Engineer: The target is a bacterial tautomerase family protein: MPLSKIEVCYSHLPTTVQALMNAVIQAQREVLQIPEHDRHIRYIEHRPEHFWIPPNKSQKYTLIEICMFYGRSIETKKKLYQTLVKNLTELGIPKDDIFILLQEQALENWGIRGGIAASEIDLGFKVEI

The starting binder is a nanobody: QVQLQESGGGLVQAGGSLRLSCAASGYTGGFFPMGWYRQAPGKEREFVAAIFLGGTIYYADSVKGRFTISRDNAKNTVYLQMNSLKPEDTAVYYCAAEAFTGEEYIYWGQGTQVTVSS

Co-folded model of the target and the binder:
């Protein structure tokens, strides 16, 4: 199950925060075919002085970090990036202000269901190539 | 200076309709995400509807199917068509928008009263 963070230094209205989180989750649901009810996402707003923005980016700079199970194909990852950008630009985030970091972790690195390694559990699906 | 001006509020009987408008001025940047919130006496301000840059629209469950948000880009104005009004829709309705003006602001209008009598 993906763990996601959205990090910004620009305040948004409450409904915009909800829309941003939904945009990320919908991209994952469409591309990664994850279970509908599994939503592990956090929205983090930084003080501007604690969030140094890269050159040539605006204050709408939006950092998306997604940690997921290892094993997705490069084609799936490319589609995920494209879908994330599409969904976020539809909300008004400029595409050049979107930065995506994807981290993959082997199943033994996930402690779930009360402290059991995911490698020791029947998850009810197979790792996609 | 960004300003949001609501209009179209008033008194209406249950089952009636009203159309709210919110005109934005003083902003030359890109699009606002624009929307509507409302606050009944003694309650917290709650979300009603929003329209985003690409045309994505969100509604609160309590108004879905009865309210319609739309935008006129030429007039920099957002509208809320409120149909099948109920007494529980009685509130002050606030226009809200996001505009980055160099110091990041969420902007609110002064509010317009909507009263639905039974």
């Amino acid at each position: 199950m993906p763990l996601s963070k959205i990090e910004v230094c620009y305040s948004h209205l409450p409904t915009t925060v909800q829309a941003l989180m939904n945009a990320v989750i919908q991209a994952q649901r469409e591309v990664l075919q994850i279970p509908e009810h599994d939503r592990h996402i956090r929205y983090i707003e930084h003080r501007p002085e604690h969030f140094w923005i890269p050159p040539n980016k605006s204050q709408k700079y939006t950092l998306i970090e997604i940690c997921m199970f290892y094993g997705r194909s490069i084609e799936t990852k490319k589609k995920l990036y494209q879908t994330l950008v599409k969904n976020l630009t539809e909300l008004g985030i400029p595409k050049d202000d979107i930065f995506i970091l994807l981290q993959e972790q082997a199943l033994e690195n996930w402690g779930i269901r009360g402290g059991i390694a995911a490698s020791e559990i029947d998850l009810g699906f197979k790792v996609e190539i | 200076q960004v300003q949001l001006q609501e209009s179209g509020g008033g008194l209406v009987q249950a089952g009636g309709s009203l159309r709210l408008s919110c005109a934005a001025s003083g902003y030359t940047g890109g699009f606002f995400p624009m929307g509507w919130y409302r606050q009944a006496p003694g309650k917290e301000r709650e979300f009603v509807a929003a329209i985003f840059l690409g045309g994505t629209i969100y509604y609160a469950d309590s108004v879905k199917g009865r309210f319609t948000i739309s935008r006129d880009n030429a007039k920099n104005t957002v509208y809320l068509q409120m149909n099948s009004l109920k007494p529980e829709d009685t509130a002050v309705y606030y226009c809200a928008a996001e505009a980055f003006t160099g110091e990041e602001y969420i902007y609110w209008g002064q509010g317009t009263q909507v009263t639905v009598s039974s």

Where do they meet?

Analyst: The site spans the target's Cys9 to Leu13 loop, helical Thr15, Thr16 and Ala19, a helix end and loop from Thr89 to Ile93, and nearby Gln59 and Lys60. Numbering is sequential along each chain, without an antibody scheme. All structures and binding effects here are computed, not measured.

Engineer: Every swap is in the binder, made on the best design so far, the parent. First come alanine 50 to serine and tyrosine 105 to serine, whose originals graze target Thr15 and Tyr10 respectively. Is this predicted to improve on the parent?

Analyst: No, it is roughly equal, so the parent stays. Ser50 makes no lasting contact, while Ser105 meets target Tyr10 and hydrogen-bonds to Ser11's backbone. Binder Phe100 trades target Gln59 for His12, so gains and losses may cancel.

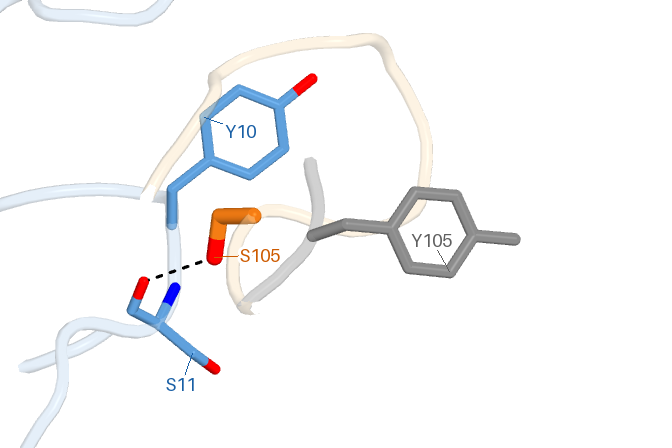
Tyrosine 105 to serine beside Tyr10 and Ser11, with the old side chain gray, the new orange and target residues blue. In every panel, a dashed line is a polar contact in that particular model; some don't hold up in repeat predictions, and the text doesn't count them.

Engineer: Next are glutamate 98 to isoleucine and tyrosine 105 to aspartate, in CDR3. Glu98 hydrogen-bonds to target His12, Thr16 and Leu13's backbone; Tyr105 skims Tyr10. Does predicted binding strengthen or weaken?

Analyst: It weakens sharply, and no reliable pose emerges. Isoleucine cannot make the carboxylate's hydrogen bonds, a likely cause, though Asp105 may contribute.

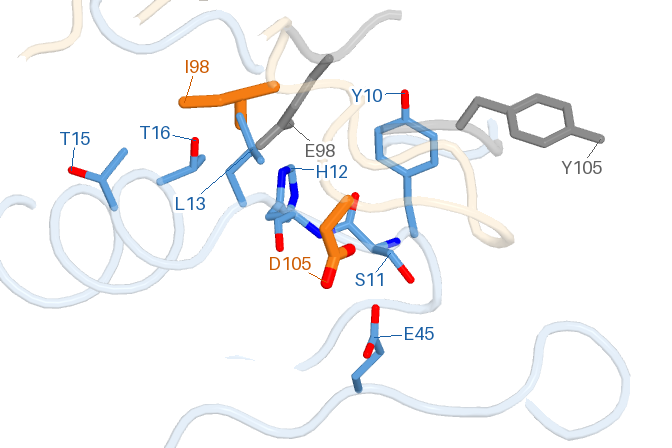
Glutamate 98 to isoleucine and tyrosine 105 to aspartate, overlaid on the parent's pose near target Tyr10, His12 and Thr16.

Engineer: Take glycine 54 to tyrosine with alanine 97 to leucine. Gly54 shares a backbone hydrogen bond with target Glu90, and Ala97 brushes Leu13. A weaker or stronger partner?

Analyst: Much weaker, the predictions say, with no trustworthy placement. Either larger side chain might crowd the interface.

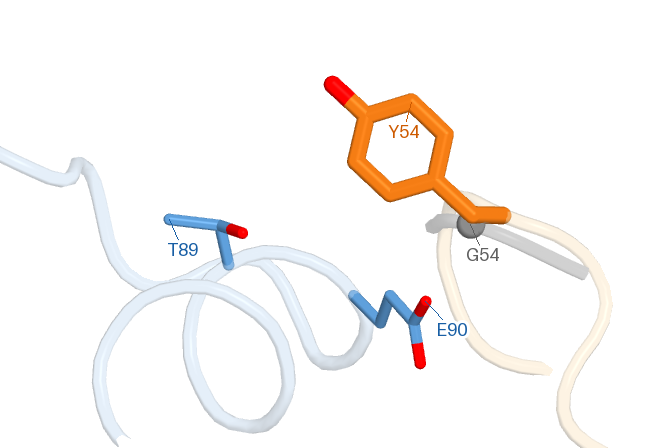
Glycine 54 to tyrosine near target Thr89 and Glu90.

Engineer: In CDR2, Phe52 rests against target Thr16, Ala19 and Leu91. Is phenylalanine 52 to tyrosine a predicted improvement?

Analyst: No, about level, and it is not kept. Tyr52 hydrogen-bonds to Thr16's side chain and backbone, but leaves Ala19, and binder Thr56 loses Leu91. Lost packing may offset the polar gain.

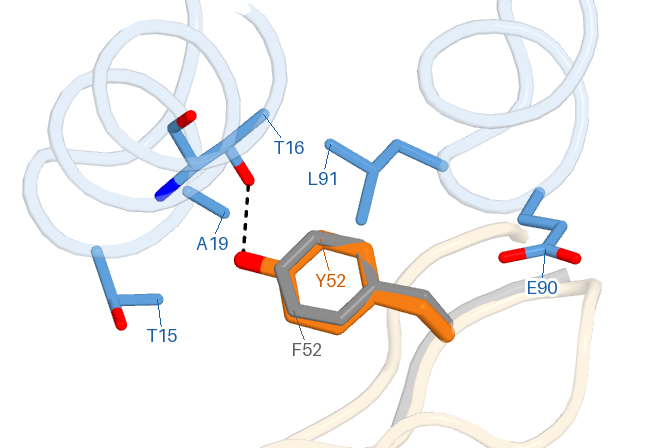
Phenylalanine 52 to tyrosine among target Thr16, Ala19 and Leu91.

Engineer: Phe100 lies against target Tyr10 and Gln59. Should phenylalanine 100 to asparagine strengthen or weaken binding?

Analyst: Neither; predicted binding holds, and the parent stays. Asn100 retains only Tyr10, suggesting the ring is dispensable in this design.

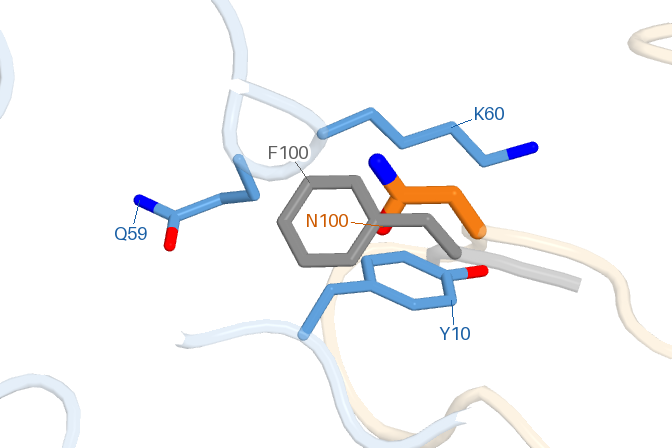
Phenylalanine 100 to asparagine beside target Tyr10, Gln59 and Lys60.

Engineer: Now leucine 53 to threonine and tyrosine 58 to leucine. Leu53 contacts target Gly92, and Tyr58 contacts Ala19. Weaker or stronger?

Analyst: Stronger, as modelled, and this becomes the parent. Both new residues touch the target only lightly, and Gly54's bond to Glu90 goes. However, binder Phe32 now settles against target His12, Thr16 and Leu91. Smaller side chains may permit that fit, though neither swap can take sole credit.

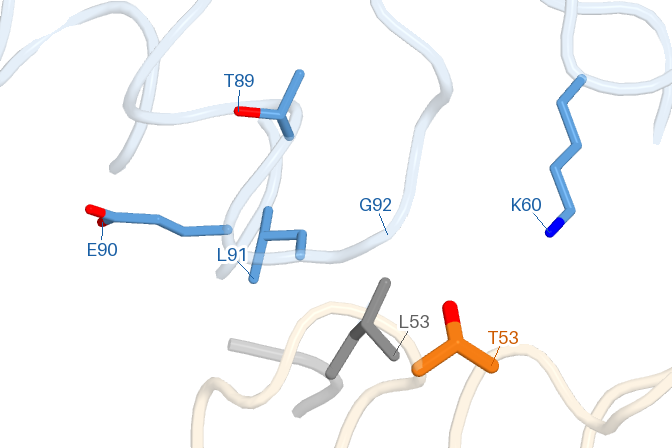
Leucine 53 to threonine near target Lys60, Leu91 and Gly92.

Engineer: What about phenylalanine 52 to glutamine with phenylalanine 100 to lysine? Here Phe52 touches target Thr16 and Leu91; Phe100 touches Tyr10, His12 and Lys60. A predicted improvement?

Analyst: No, a large step backward, without a dependable pose. Glutamine may cover Leu91 poorly, or the new lysine may repel target Lys60.

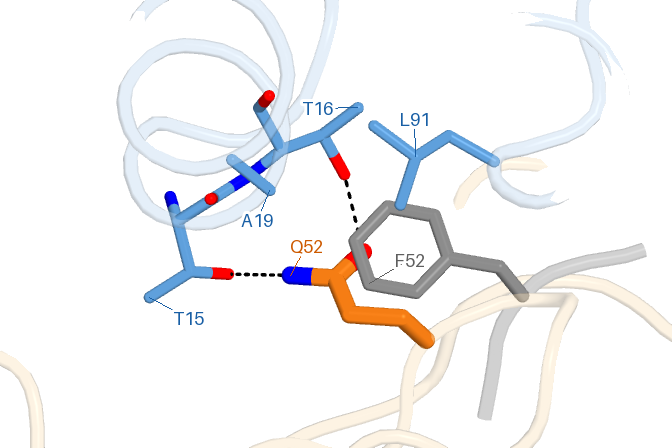
Phenylalanine 52 to glutamine near target Thr16 and Leu91.

Engineer: The next trial pairs phenylalanine 52 to tyrosine, against target Thr16 and Leu91, with glutamate 104 to glutamine, which starts without steady contact. Does predicted binding strengthen or weaken?

Analyst: It strengthens, and both swaps carry forward. Tyr52 keeps those contacts and adds hydrogen bonding to Thr16; Gln104 still makes no steady contact. Tyrosine alone was neutral earlier, so the changed parent, the removed charge, or both may matter.

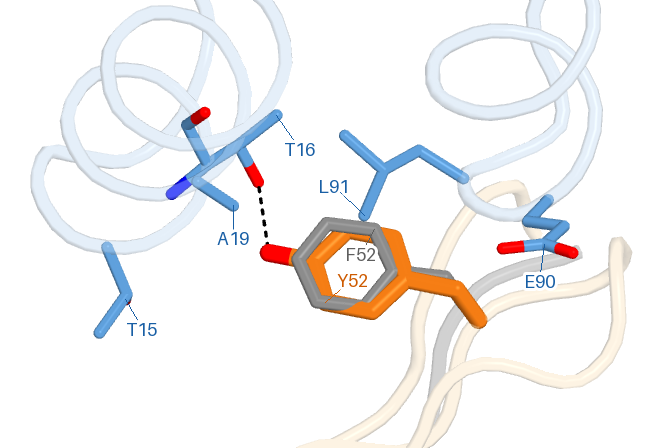
Phenylalanine 52 to tyrosine beside target Thr16, Glu90 and Leu91.

Engineer: In CDR1, Pro33 just reaches target Thr16. Does proline 33 to methionine make a weaker or stronger partner?

Analyst: Stronger, by prediction, giving a new parent. Met33 only grazes target Leu13 and Thr16. Binder Thr53 closes onto target Gly92, while Tyr52 loses its bond to Thr16's backbone. These contacts explain little; removing proline may let the loop relax.

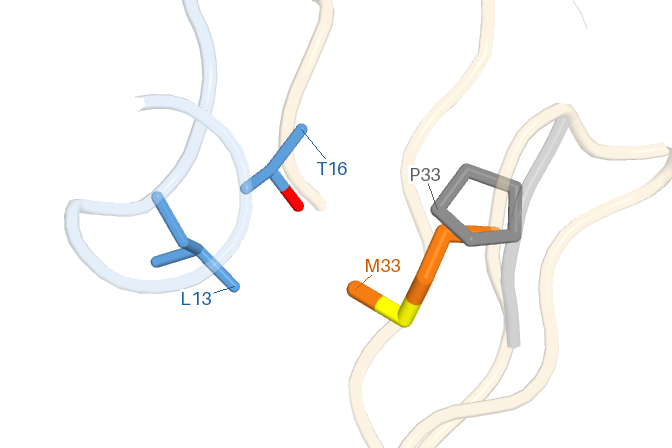
Proline 33 to methionine near target Leu13 and Thr16.

Engineer: Phe32 now nestles among target His12, Leu91, Gly92 and Ile93. Is phenylalanine 32 to tyrosine predicted to improve things?

Analyst: No, it is far worse. Tyr32 keeps those neighbors and hydrogen-bonds to Leu91's backbone, but binder Gly55 loses its backbone bond to target Glu90. Accommodating a hydroxyl in this largely nonpolar spot may displace CDR2.

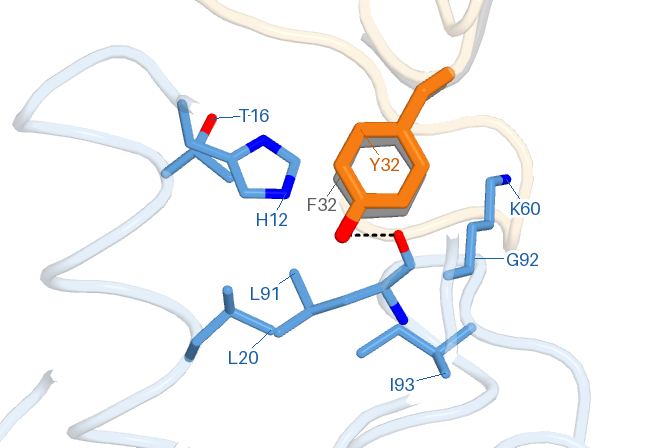
Phenylalanine 32 to tyrosine among target His12, Leu91, Gly92 and Ile93.

Engineer: The parent's Gly55 has that backbone bond to Glu90. Should glycine 55 to tyrosine strengthen or weaken binding?

Analyst: It is predicted to weaken it. The bond survives, so contacts do not explain the loss. The turn may prefer backbone angles that glycine adopts most easily.

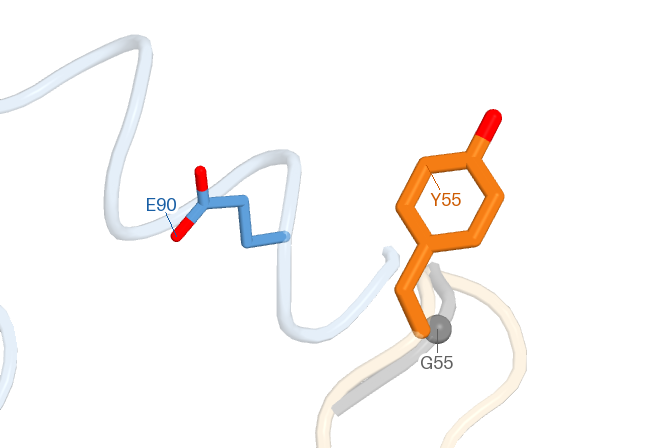
Glycine 55 to tyrosine beside target Glu90.

Engineer: Consider tyrosine 52 to phenylalanine with threonine 56 to isoleucine. Tyr52 hydrogen-bonds to target Thr16, Thr56 to Glu90's backbone, and both touch Leu91. Weaker or stronger?

Analyst: Far weaker in the predictions. Both still pack, and Ile56 keeps the backbone-to-backbone link with Glu90, but the side-chain hydrogen bonds vanish. The missing hydroxyls probably matter, in unknown proportions.

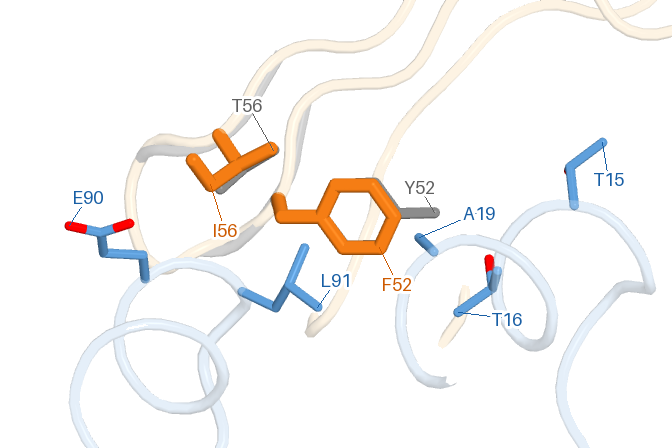
Tyrosine 52 to phenylalanine and threonine 56 to isoleucine near target Thr16, Glu90 and Leu91.

Engineer: Then tyrosine 52 to aspartate and tyrosine 105 to histidine. Tyr52 spans target Thr16 and Leu91, while Tyr105 now leans on Tyr10 and Ser11. A predicted improvement?

Analyst: No, a major setback, with no credible docking. A short, charged aspartate seems ill suited to Leu91, though His105 could share the blame.

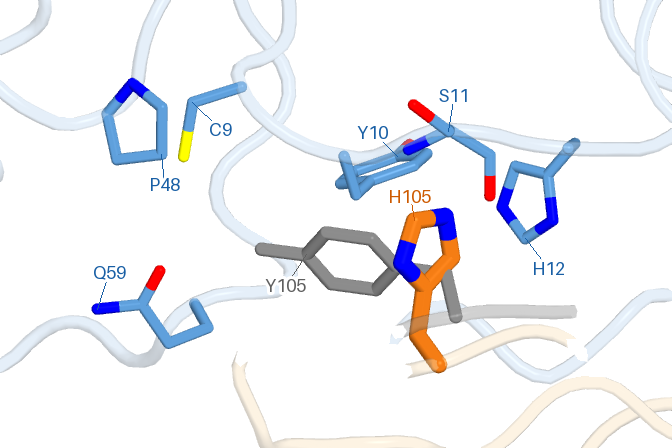
Tyrosine 105 to histidine, overlaid on the parent's pose near target Tyr10, Ser11 and Gln59.

Engineer: How about phenylalanine 32 to isoleucine and phenylalanine 100 to leucine? Phe32 sits between target His12 and Leu91 to Ile93; Phe100 meets Tyr10, Gln59 and Lys60. Does predicted binding strengthen or weaken?

Analyst: It weakens greatly. Ile32 retains only Gly92, and Leu100 moves to target Pro94. Despite new contacts elsewhere, hydrogen bonds to target Thr15 and Glu90 are lost, suggesting the binder shifts. Position 100 tolerated asparagine earlier, which points toward 32 without isolating it.

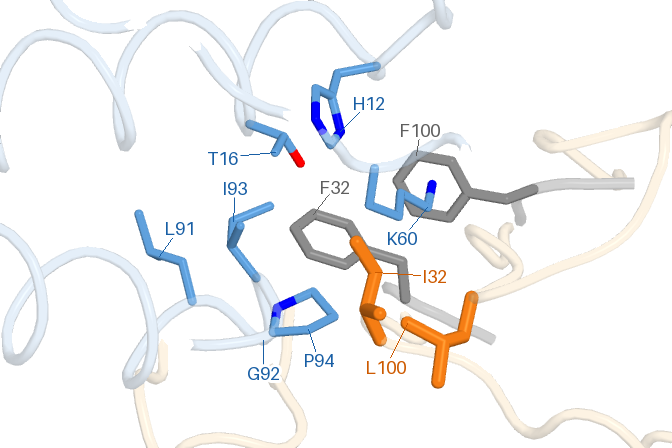
Phenylalanine 32 to isoleucine and phenylalanine 100 to leucine near target His12, Lys60, Gly92 and Pro94.

Engineer: Take methionine 33 to glutamine with tyrosine 52 to histidine. Met33 skims target Leu13 and Thr16; Tyr52 bonds to Thr16 and touches Leu91. Weaker or stronger?

Analyst: Much weaker, as computed. Gln33 now hydrogen-bonds to Thr16, and His52 to Leu91's backbone. Those bonds may not repay the cost of stripping water from polar groups.

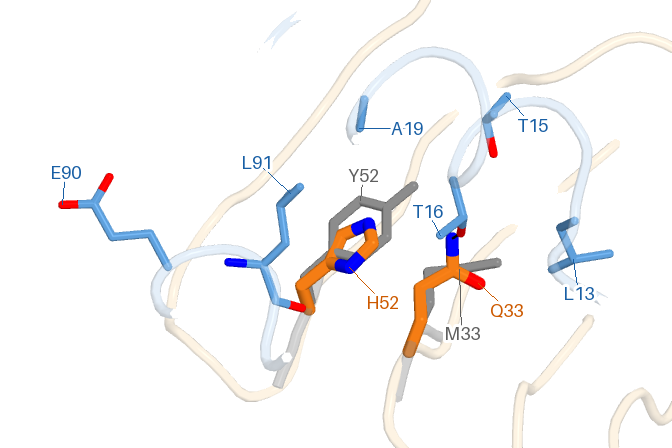
Methionine 33 to glutamine and tyrosine 52 to histidine near target Leu13, Thr16 and Leu91.

Engineer: Which design comes out best overall?

Analyst: The one carrying Met33, Tyr52, Thr53, Leu58 and Gln104. It has a confidently modelled interface and is predicted to bind far better than the start: QVQLQESGGGLVQAGGSLRLSCAASGYTGGFFMMGWYRQAPGKEREFVAAIYTGGTILYADSVKGRFTISRDNAKNTVYLQMNSLKPEDTAVYYCAAEAFTGEQYIYWGQGTQVTVSS

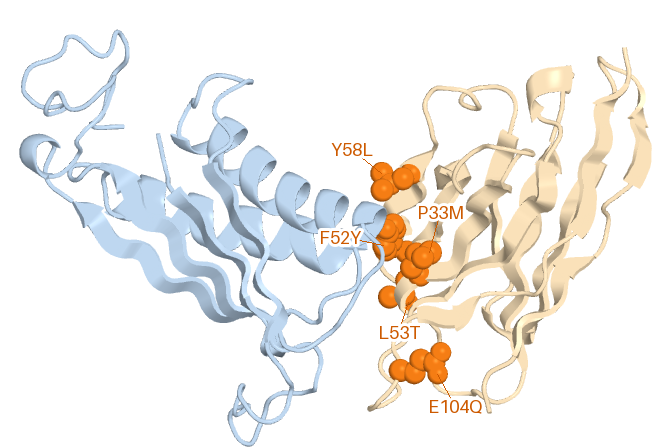
The final complex, target pale blue and binder pale orange, with changed side chains as orange spheres.

Engineer: So what does this target want from a binder?

Analyst: The predictions favor phenylalanine at binder position 32, against target His12 and Leu91 to Ile93, and tyrosine at 52, covering Leu91 while bonding to Thr16. They favor keeping Glu98's polar grip on His12, Leu13's backbone and Thr16, and Gly55 and Thr56 along Glu90's backbone. Binder Tyr37 and Phe47 meet target Thr15, while Ile106 and Trp108 cover Leu13, though none was varied.

Methionine at 33 is favored, as are the smaller Thr53 and Leu58 together; 100 and 105 tolerated some small polar residues early on. The predictions argue against a hydroxyl at 32 or bulk at 55 and, less certainly because those swaps came paired, against removing Glu98 or putting smaller polar residues at 52. An added hydrogen bond alone is no assurance of better predicted binding.